Student: The target is a bacterial protein with a pyridoxamine 5'-phosphate oxidase N-terminal domain. Its site spans strands, loops and helices, with tyrosines and prolines beside basic residues.

Target sequence: MTDIDALTNKSKKVIDTIEYIDLATITEDGKPWNSPLWFVRDDKYNLYFYSPKYTQHSENIRNNGNGFVVIYDSRAPEGTGFGVYMTVEVKELNTVSEVDEALKWVYKKKKKKRTPQEFLGNSPRRIYKVTPKEAWVNDAELKNGFYLDYRIPIKLT

Starting 76-residue minibinder: SSNMSMDEVFMMFQGMSREQQMAMLREMVREAENNGERFSGEDLDELQELLAMAEQAPIQNEMDETILDILDVLFQ

Predicted starting complex, target first:
């Protein structure tokens, strides 16, 4: 297994075990906005979350779908952190077909099953698809007696 | 007000702090508890569970979802 393959597998484990992404979006006037969001993934490592269509990140996404995602264990002891970093495109899903596909992956343990119509039209609820573009991990290995944080490119698919 | 749509009520929450949102939710559930004609014991149990979830929601997105779940019960 190559060094990149090993890091990619470790990144996939982070994605499979950490329940929240931190999603950066851009406001209409060009300022950063960060949203922690519960998510699931599909088999191609696209990510999904749901939000009311009125949230600030929902408005940001509709105006500019470019974003950035960080996934990391916020409870990791200091100095032991490992994170997955991605540039992403985020889309508010707006067809029955898109929502129906997303619902195969969006598993809810809360109450009741949802239908595609509950995420479209007059509903305040929406589903968002996060498509990774470029991905990295941080390296925290010791070099010459000092920690150097840098990002190593990986390929999730 | 009883004349507001679910959507209008949800938008009202968007202008509130977390503390204000919780106070509003508690008041709405209390009003539902006083309306036994409209809400069953099962409805009231669900509303109490949802209030606890709202109080413990770790991020605003989960709070917003729980607000919508409470409104679903109240507007059914």

Tutor: All the structures and binding outcomes we discuss come from computation, and none from measurement. Each variant is made from, and compared with, the best design so far, our baseline.

Student: What does E62→R + D69→Q do to the binder?

Tutor: In helix 4, E62 hydrogen-bonds to target Y20, and D69 forms salt bridges with target R114 and R125. Predicted binding is weaker, with no reliable placement of the binder. Removing acids and adding a cation probably suits this basic site poorly.

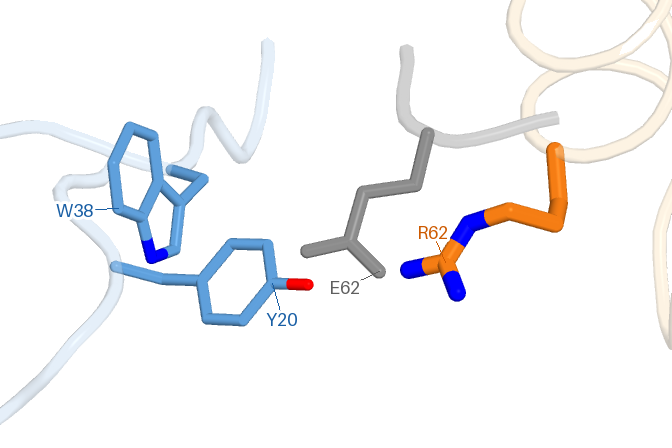
E62→R near target Y20 and W38, with the old side chain gray, the new one orange and target residues blue. Throughout, dashed lines are the polar contacts of just the one model drawn; the text goes by what most predictions agree on, which may be fewer bonds.

Student: And F10→M + E46→D?

Tutor: F10 in helix 1 rests on target P52 and Y54, while E46 in helix 3 has no steady partner. The variant underperforms in silico. Its pose is uncertain, but losing the ring's flat packing surface may matter.

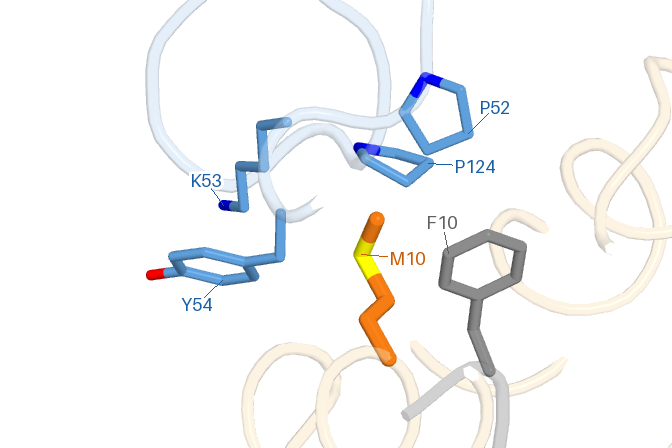
F10→M beside target P52 and Y54.

Student: What about L68→Q + D69→Y?

Tutor: L68 lies against target P124 and R125, next to D69's salt bridges. The pair is expected to reduce affinity, and no clear pose emerges. It plausibly sacrifices both nonpolar packing and charge pairing.

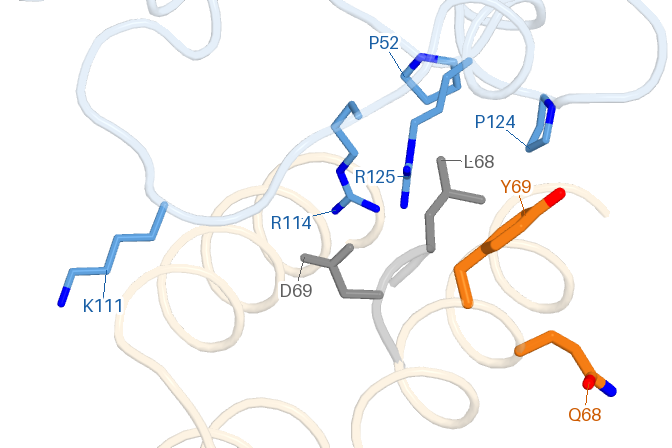
L68→Q + D69→Y near target R114, P124 and R125.

Student: How does I59→F + L68→M fare?

Tutor: Loop residue I59 touches target Y20 and P36, and L68 touches target P124 and R125. Predicted binding is essentially unchanged, so the baseline stays. Both replacements keep those partners, and M68 adds target P52 and a backbone hydrogen bond to R125. Binder E62 loses its hydrogen bond, perhaps offsetting the gains.

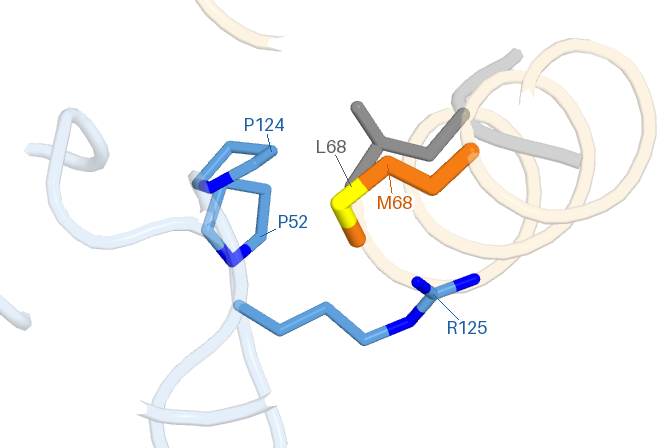
L68→M beside target P52, P124 and R125.

Student: What happens with D7→W + F10→W?

Tutor: D7 hydrogen-bonds to target Y54, which F10 also touches. This variant is predicted to bind worse and cannot be placed reliably. Two tryptophans may be too bulky here.

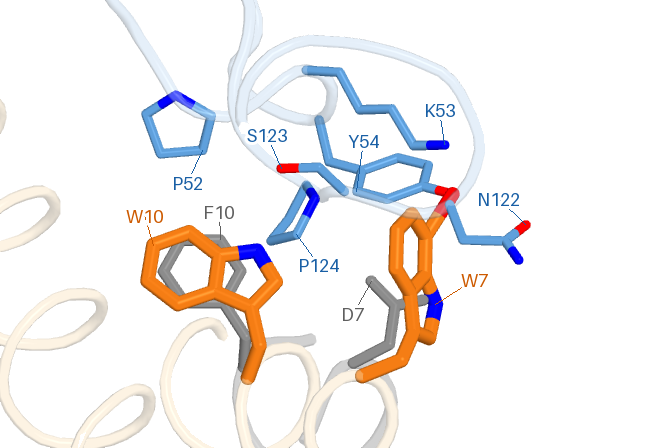
D7→W + F10→W near target P52, Y54 and P124.

Student: And I59→K + E62→R?

Tutor: Both original residues contact target Y20, and I59 also meets target P36. The change is predicted to impair binding. Without a dependable pose, I can only suspect that the basic site repels the added positive charge.

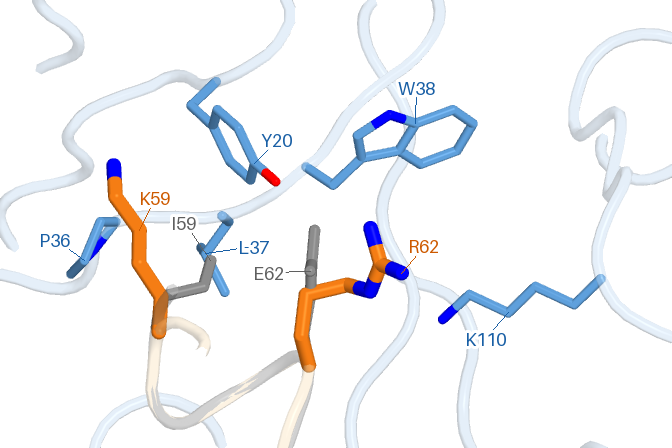
I59→K + E62→R laid onto the earlier pose, near target Y20 and P36.

Student: What about N61→Y + E65→Y?

Tutor: In helix 4, N61 hydrogen-bonds to target S51 and the Y50 backbone. E65 touches target Y50 and pairs with R114 and R125. Predicted binding is weaker and the arrangement unresolved, possibly because large rings cannot reproduce those close polar contacts.

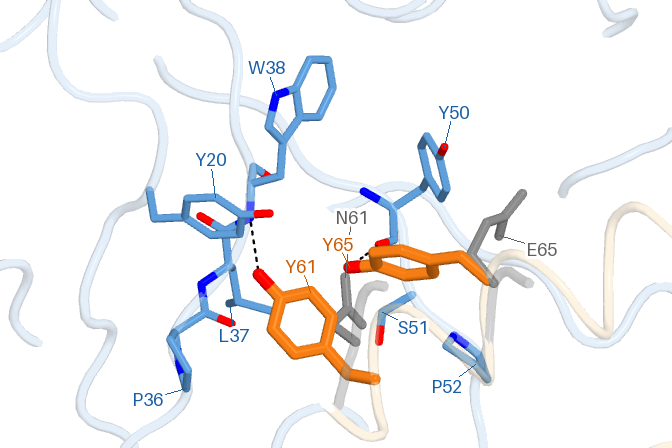
N61→Y + E65→Y near target L37, Y50 and S51.

Student: And E62→D + E65→I?

Tutor: E62 bonds to target Y20, while E65 lies against target Y50 and reaches both arginines. This pair is expected to enhance affinity greatly and becomes the baseline. D62 keeps the hydrogen bond, I65 trades salt bridges for packing against target Y50, S51 and P52, and binder N61 now nestles against S51. That patch seems to prefer a hydrophobic side chain, though neither mutation is tested alone.

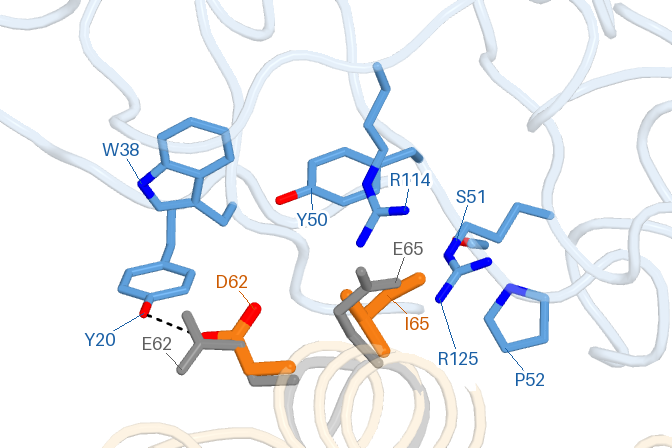
E62→D + E65→I with target Y20, Y50, S51 and P52.

Student: What does P58→Q + D72→L do?

Tutor: Loop residue P58 touches target Y20, and D72 in helix 4 pairs with target R125. The variant underperforms in silico. The binder sits differently, with Q58 meeting target T55 and Q56 and L72 lacking a steady partner. The old contacts may help hold its orientation.

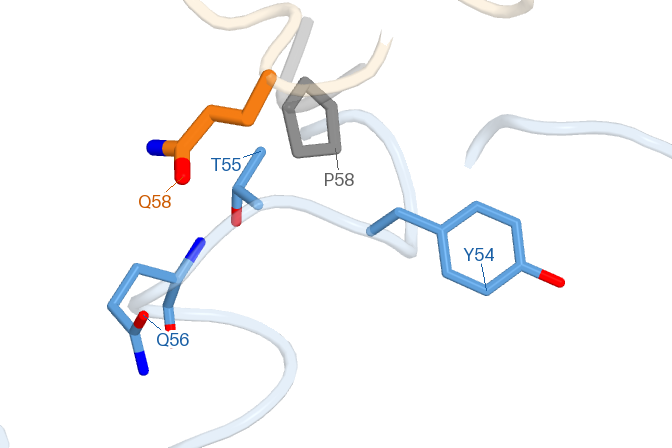
P58→Q near target T55 and Q56, with the old binder laid onto the new pose.

Student: How about Q14→F + T66→I?

Tutor: Neither Q14 in helix 1 nor T66 in helix 4 contacts the target steadily. Predicted binding is stronger, and both mutations carry forward. F14 reaches target Y54, while I66 still has no steady partner. Added aromatic packing is a likely reason, although I66 could contribute indirectly.

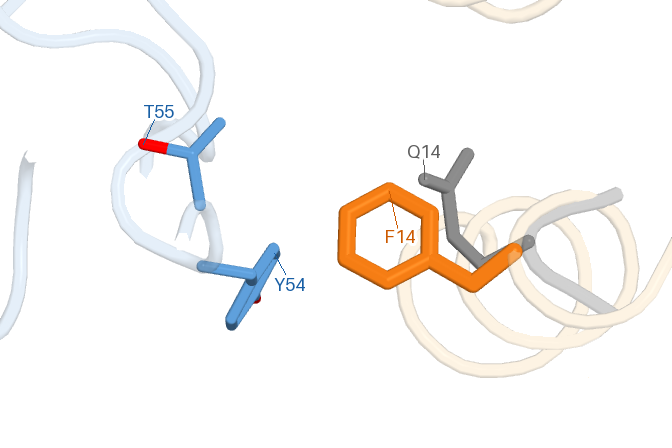
Q14→F beside target Y54 and T55.

Student: And N61→D + L68→I?

Tutor: N61 bonds to target Y50 and S51. L68 contacts target P52, P124 and R125, with a backbone hydrogen bond to the last. The variant is predicted to bind far worse. The bonds to Y50 and R125 both disappear. Aspartate lacks asparagine's hydrogen-bond donor, which could explain the loss at Y50.

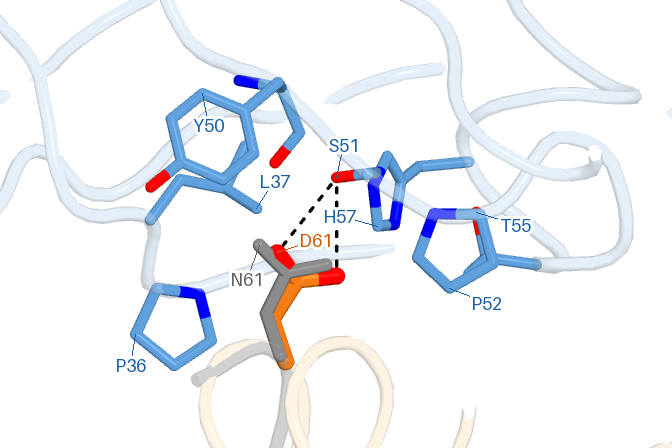
N61→D among target L37, Y50 and S51.

Student: What about N35→D + L68→I?

Tutor: Loop residue N35 has no steady target contact, and L68 sits as before. This combination is predicted to impair binding. I68 keeps the packing but loses the backbone bond, while binder M6, D7 and D72 gain contacts. These mixed changes do not clearly explain the result.

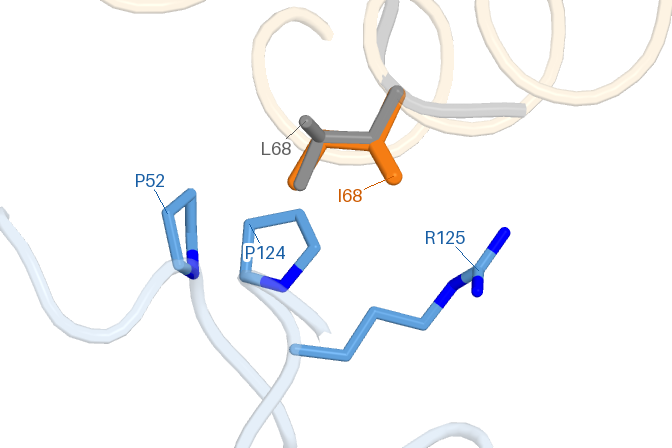
L68→I beside target P52, P124 and R125.

Student: How does I65→L + D69→E fare?

Tutor: I65 rests on target Y50 and S51, and D69 pairs with both arginines. Predicted binding is weaker. L65 adds target P52 and E69 adds target K112, but binder F10, P58 and I59 each lose a contact. The new shapes may disturb the fit elsewhere.

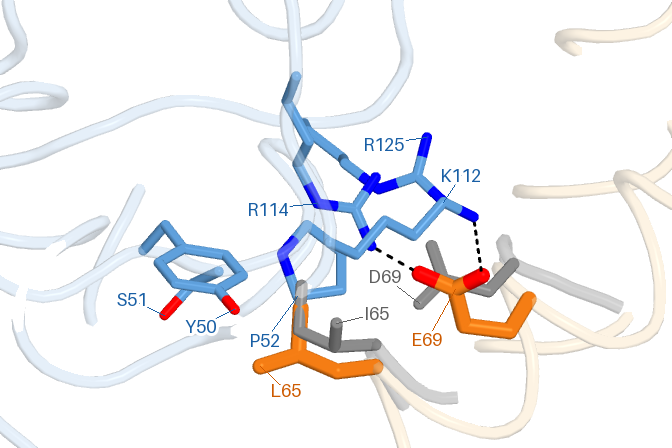
I65→L + D69→E near target Y50, P52, K112, R114 and R125.

Student: And D64→N + I65→V?

Tutor: D64 in helix 4 touches target P52, beside I65 on target Y50 and S51. The pair is expected to reduce affinity sharply. N64 keeps its contact, but V65 and binder N61 no longer pack against S51. Valine may be too short, and the lost charge could also matter.

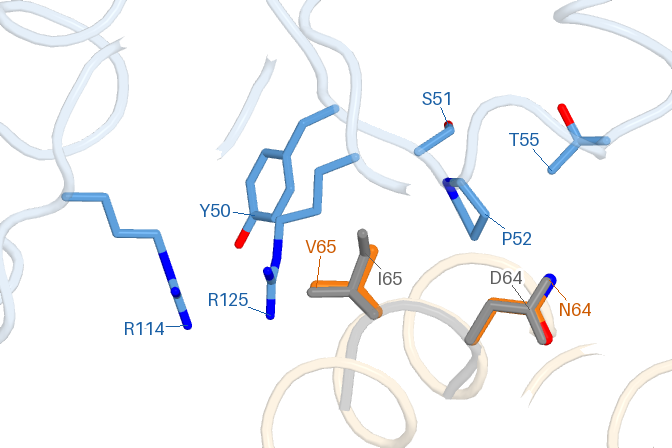
D64→N + I65→V beside target Y50, S51 and P52.

Student: What happens with I65→K + D72→E?

Tutor: I65 covers target Y50 and S51, while D72 pairs with target R125 near the target's acidic E118. The variant underperforms badly in silico. E72 keeps the salt bridge, but K65 touches only Y50, and binder L68 loses hold of R125. Lysine's charge is probably unwelcome near the arginines.

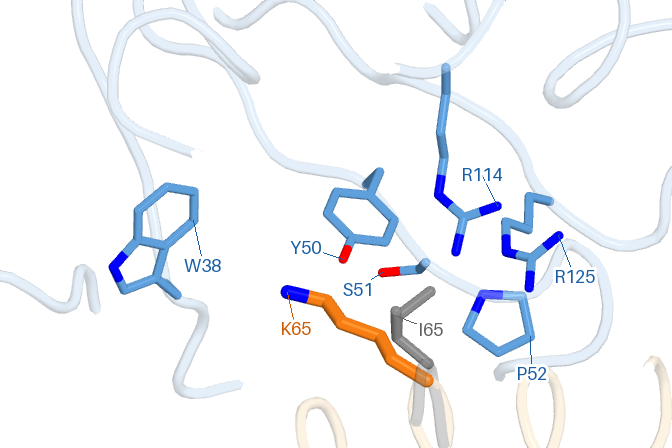
I65→K near target Y50, S51, R114 and R125.

Student: What about F14→L + D69→A?

Tutor: F14 lies on target Y54, and D69 bridges target R114 and R125. Predicted binding is much weaker. L14 only grazes Y54, and A69 hardly reaches R125. Lost ring packing and lost salt bridges may both contribute.

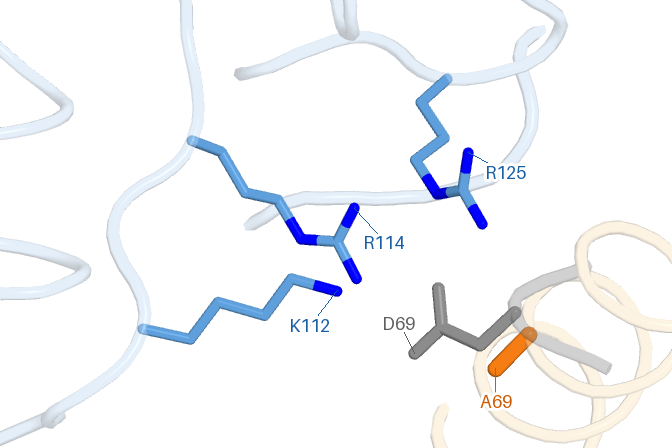
D69→A near target R114 and R125.

Student: And M6→V + L68→I?

Tutor: M6 in helix 1 just brushes target P124, while L68 contacts target P52, P124 and R125. This pair is predicted to improve binding and joins the baseline. V6 settles against P124, I68 keeps the packing without the backbone bond, and binder D7 and D72 gain target Y54 and R114, respectively. Since L68→I underperforms with other partners, V6 plausibly makes the difference, though it is never tested alone.

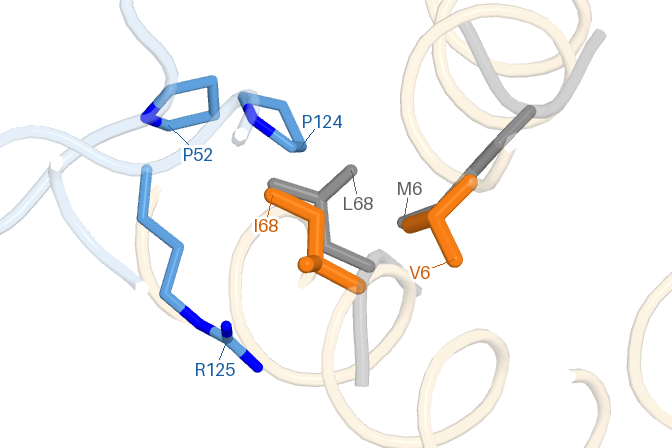
M6→V + L68→I around target P52, P124 and R125.

Student: How about I59→T + N61→D?

Tutor: I59 touches target Y20, P36 and L37, and N61 bonds to target Y50 and S51. The variant is predicted to bind far worse. T59 loses L37, and D61 again loses the Y50 backbone bond. Both variants carrying D61 fall steeply, suggesting that the amide matters.

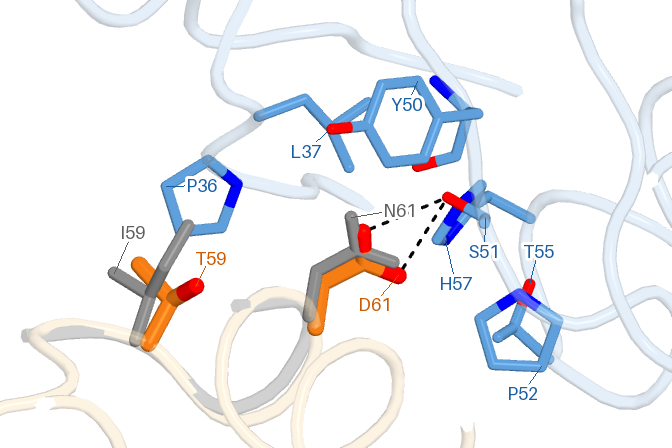
I59→T + N61→D near target P36, L37, Y50 and S51.

Student: And I65→T + D72→P?

Tutor: I65 meets target Y50 and S51, and D72 now pairs with both arginines. These mutations are expected to reduce affinity greatly. T65 retains only Y50, and P72 has no steady partner. Threonine is probably too small and polar, while proline removes the charge and may distort helix 4.

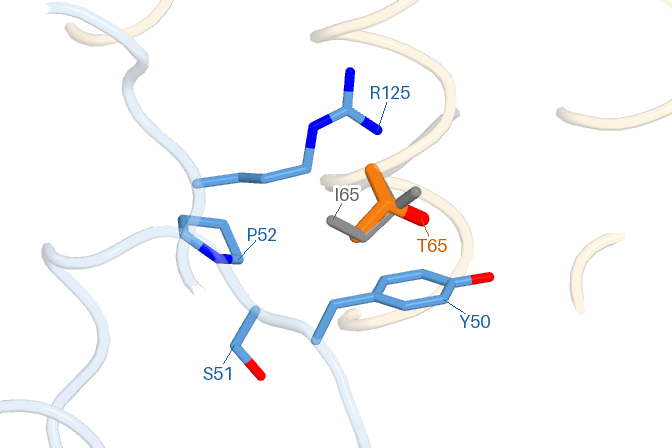
I65→T beside target Y50, S51 and P52.

Student: Which design comes out best overall?

Tutor: The one carrying M6→V + Q14→F + E62→D + E65→I + T66→I + L68→I. It is predicted to bind far better than the start, with a confidently modelled interface.

Final sequence: SSNMSVDEVFMMFFGMSREQQMAMLREMVREAENNGERFSGEDLDELQELLAMAEQAPIQNDMDIIIIDILDVLFQ

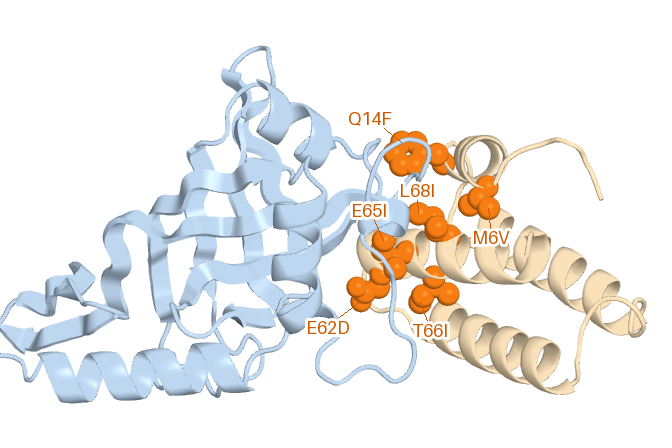
The final complex, with the target pale blue, the binder pale orange and side chains that differ from the start as orange spheres.

Student: So what does this target want from a binder?

Tutor: The predictions favor hydrophobic packing with precise polar contacts, although paired mutations leave individual contributions uncertain. In binder helix 1, they favor phenylalanines at 10 and 14 against target Y54, and valine at 6, together with I68 in helix 4, against target P124. In the loop, binder P58 and a hydrophobic residue at 59 cover target Y20.

Along helix 4, they favor asparagine at 61 for the target's Y50 backbone and S51, aspartate at 62 for its Y20, isoleucine at 65 over its Y50 and S51, and aspartates at 69 and 72 for its R114 and R125. They argue against positive charge at binder positions 59, 62 and 65, paired tryptophans at 7 and 10, replacing the amide at 61, smaller or polar residues at 65, and removing the acids that face the arginines.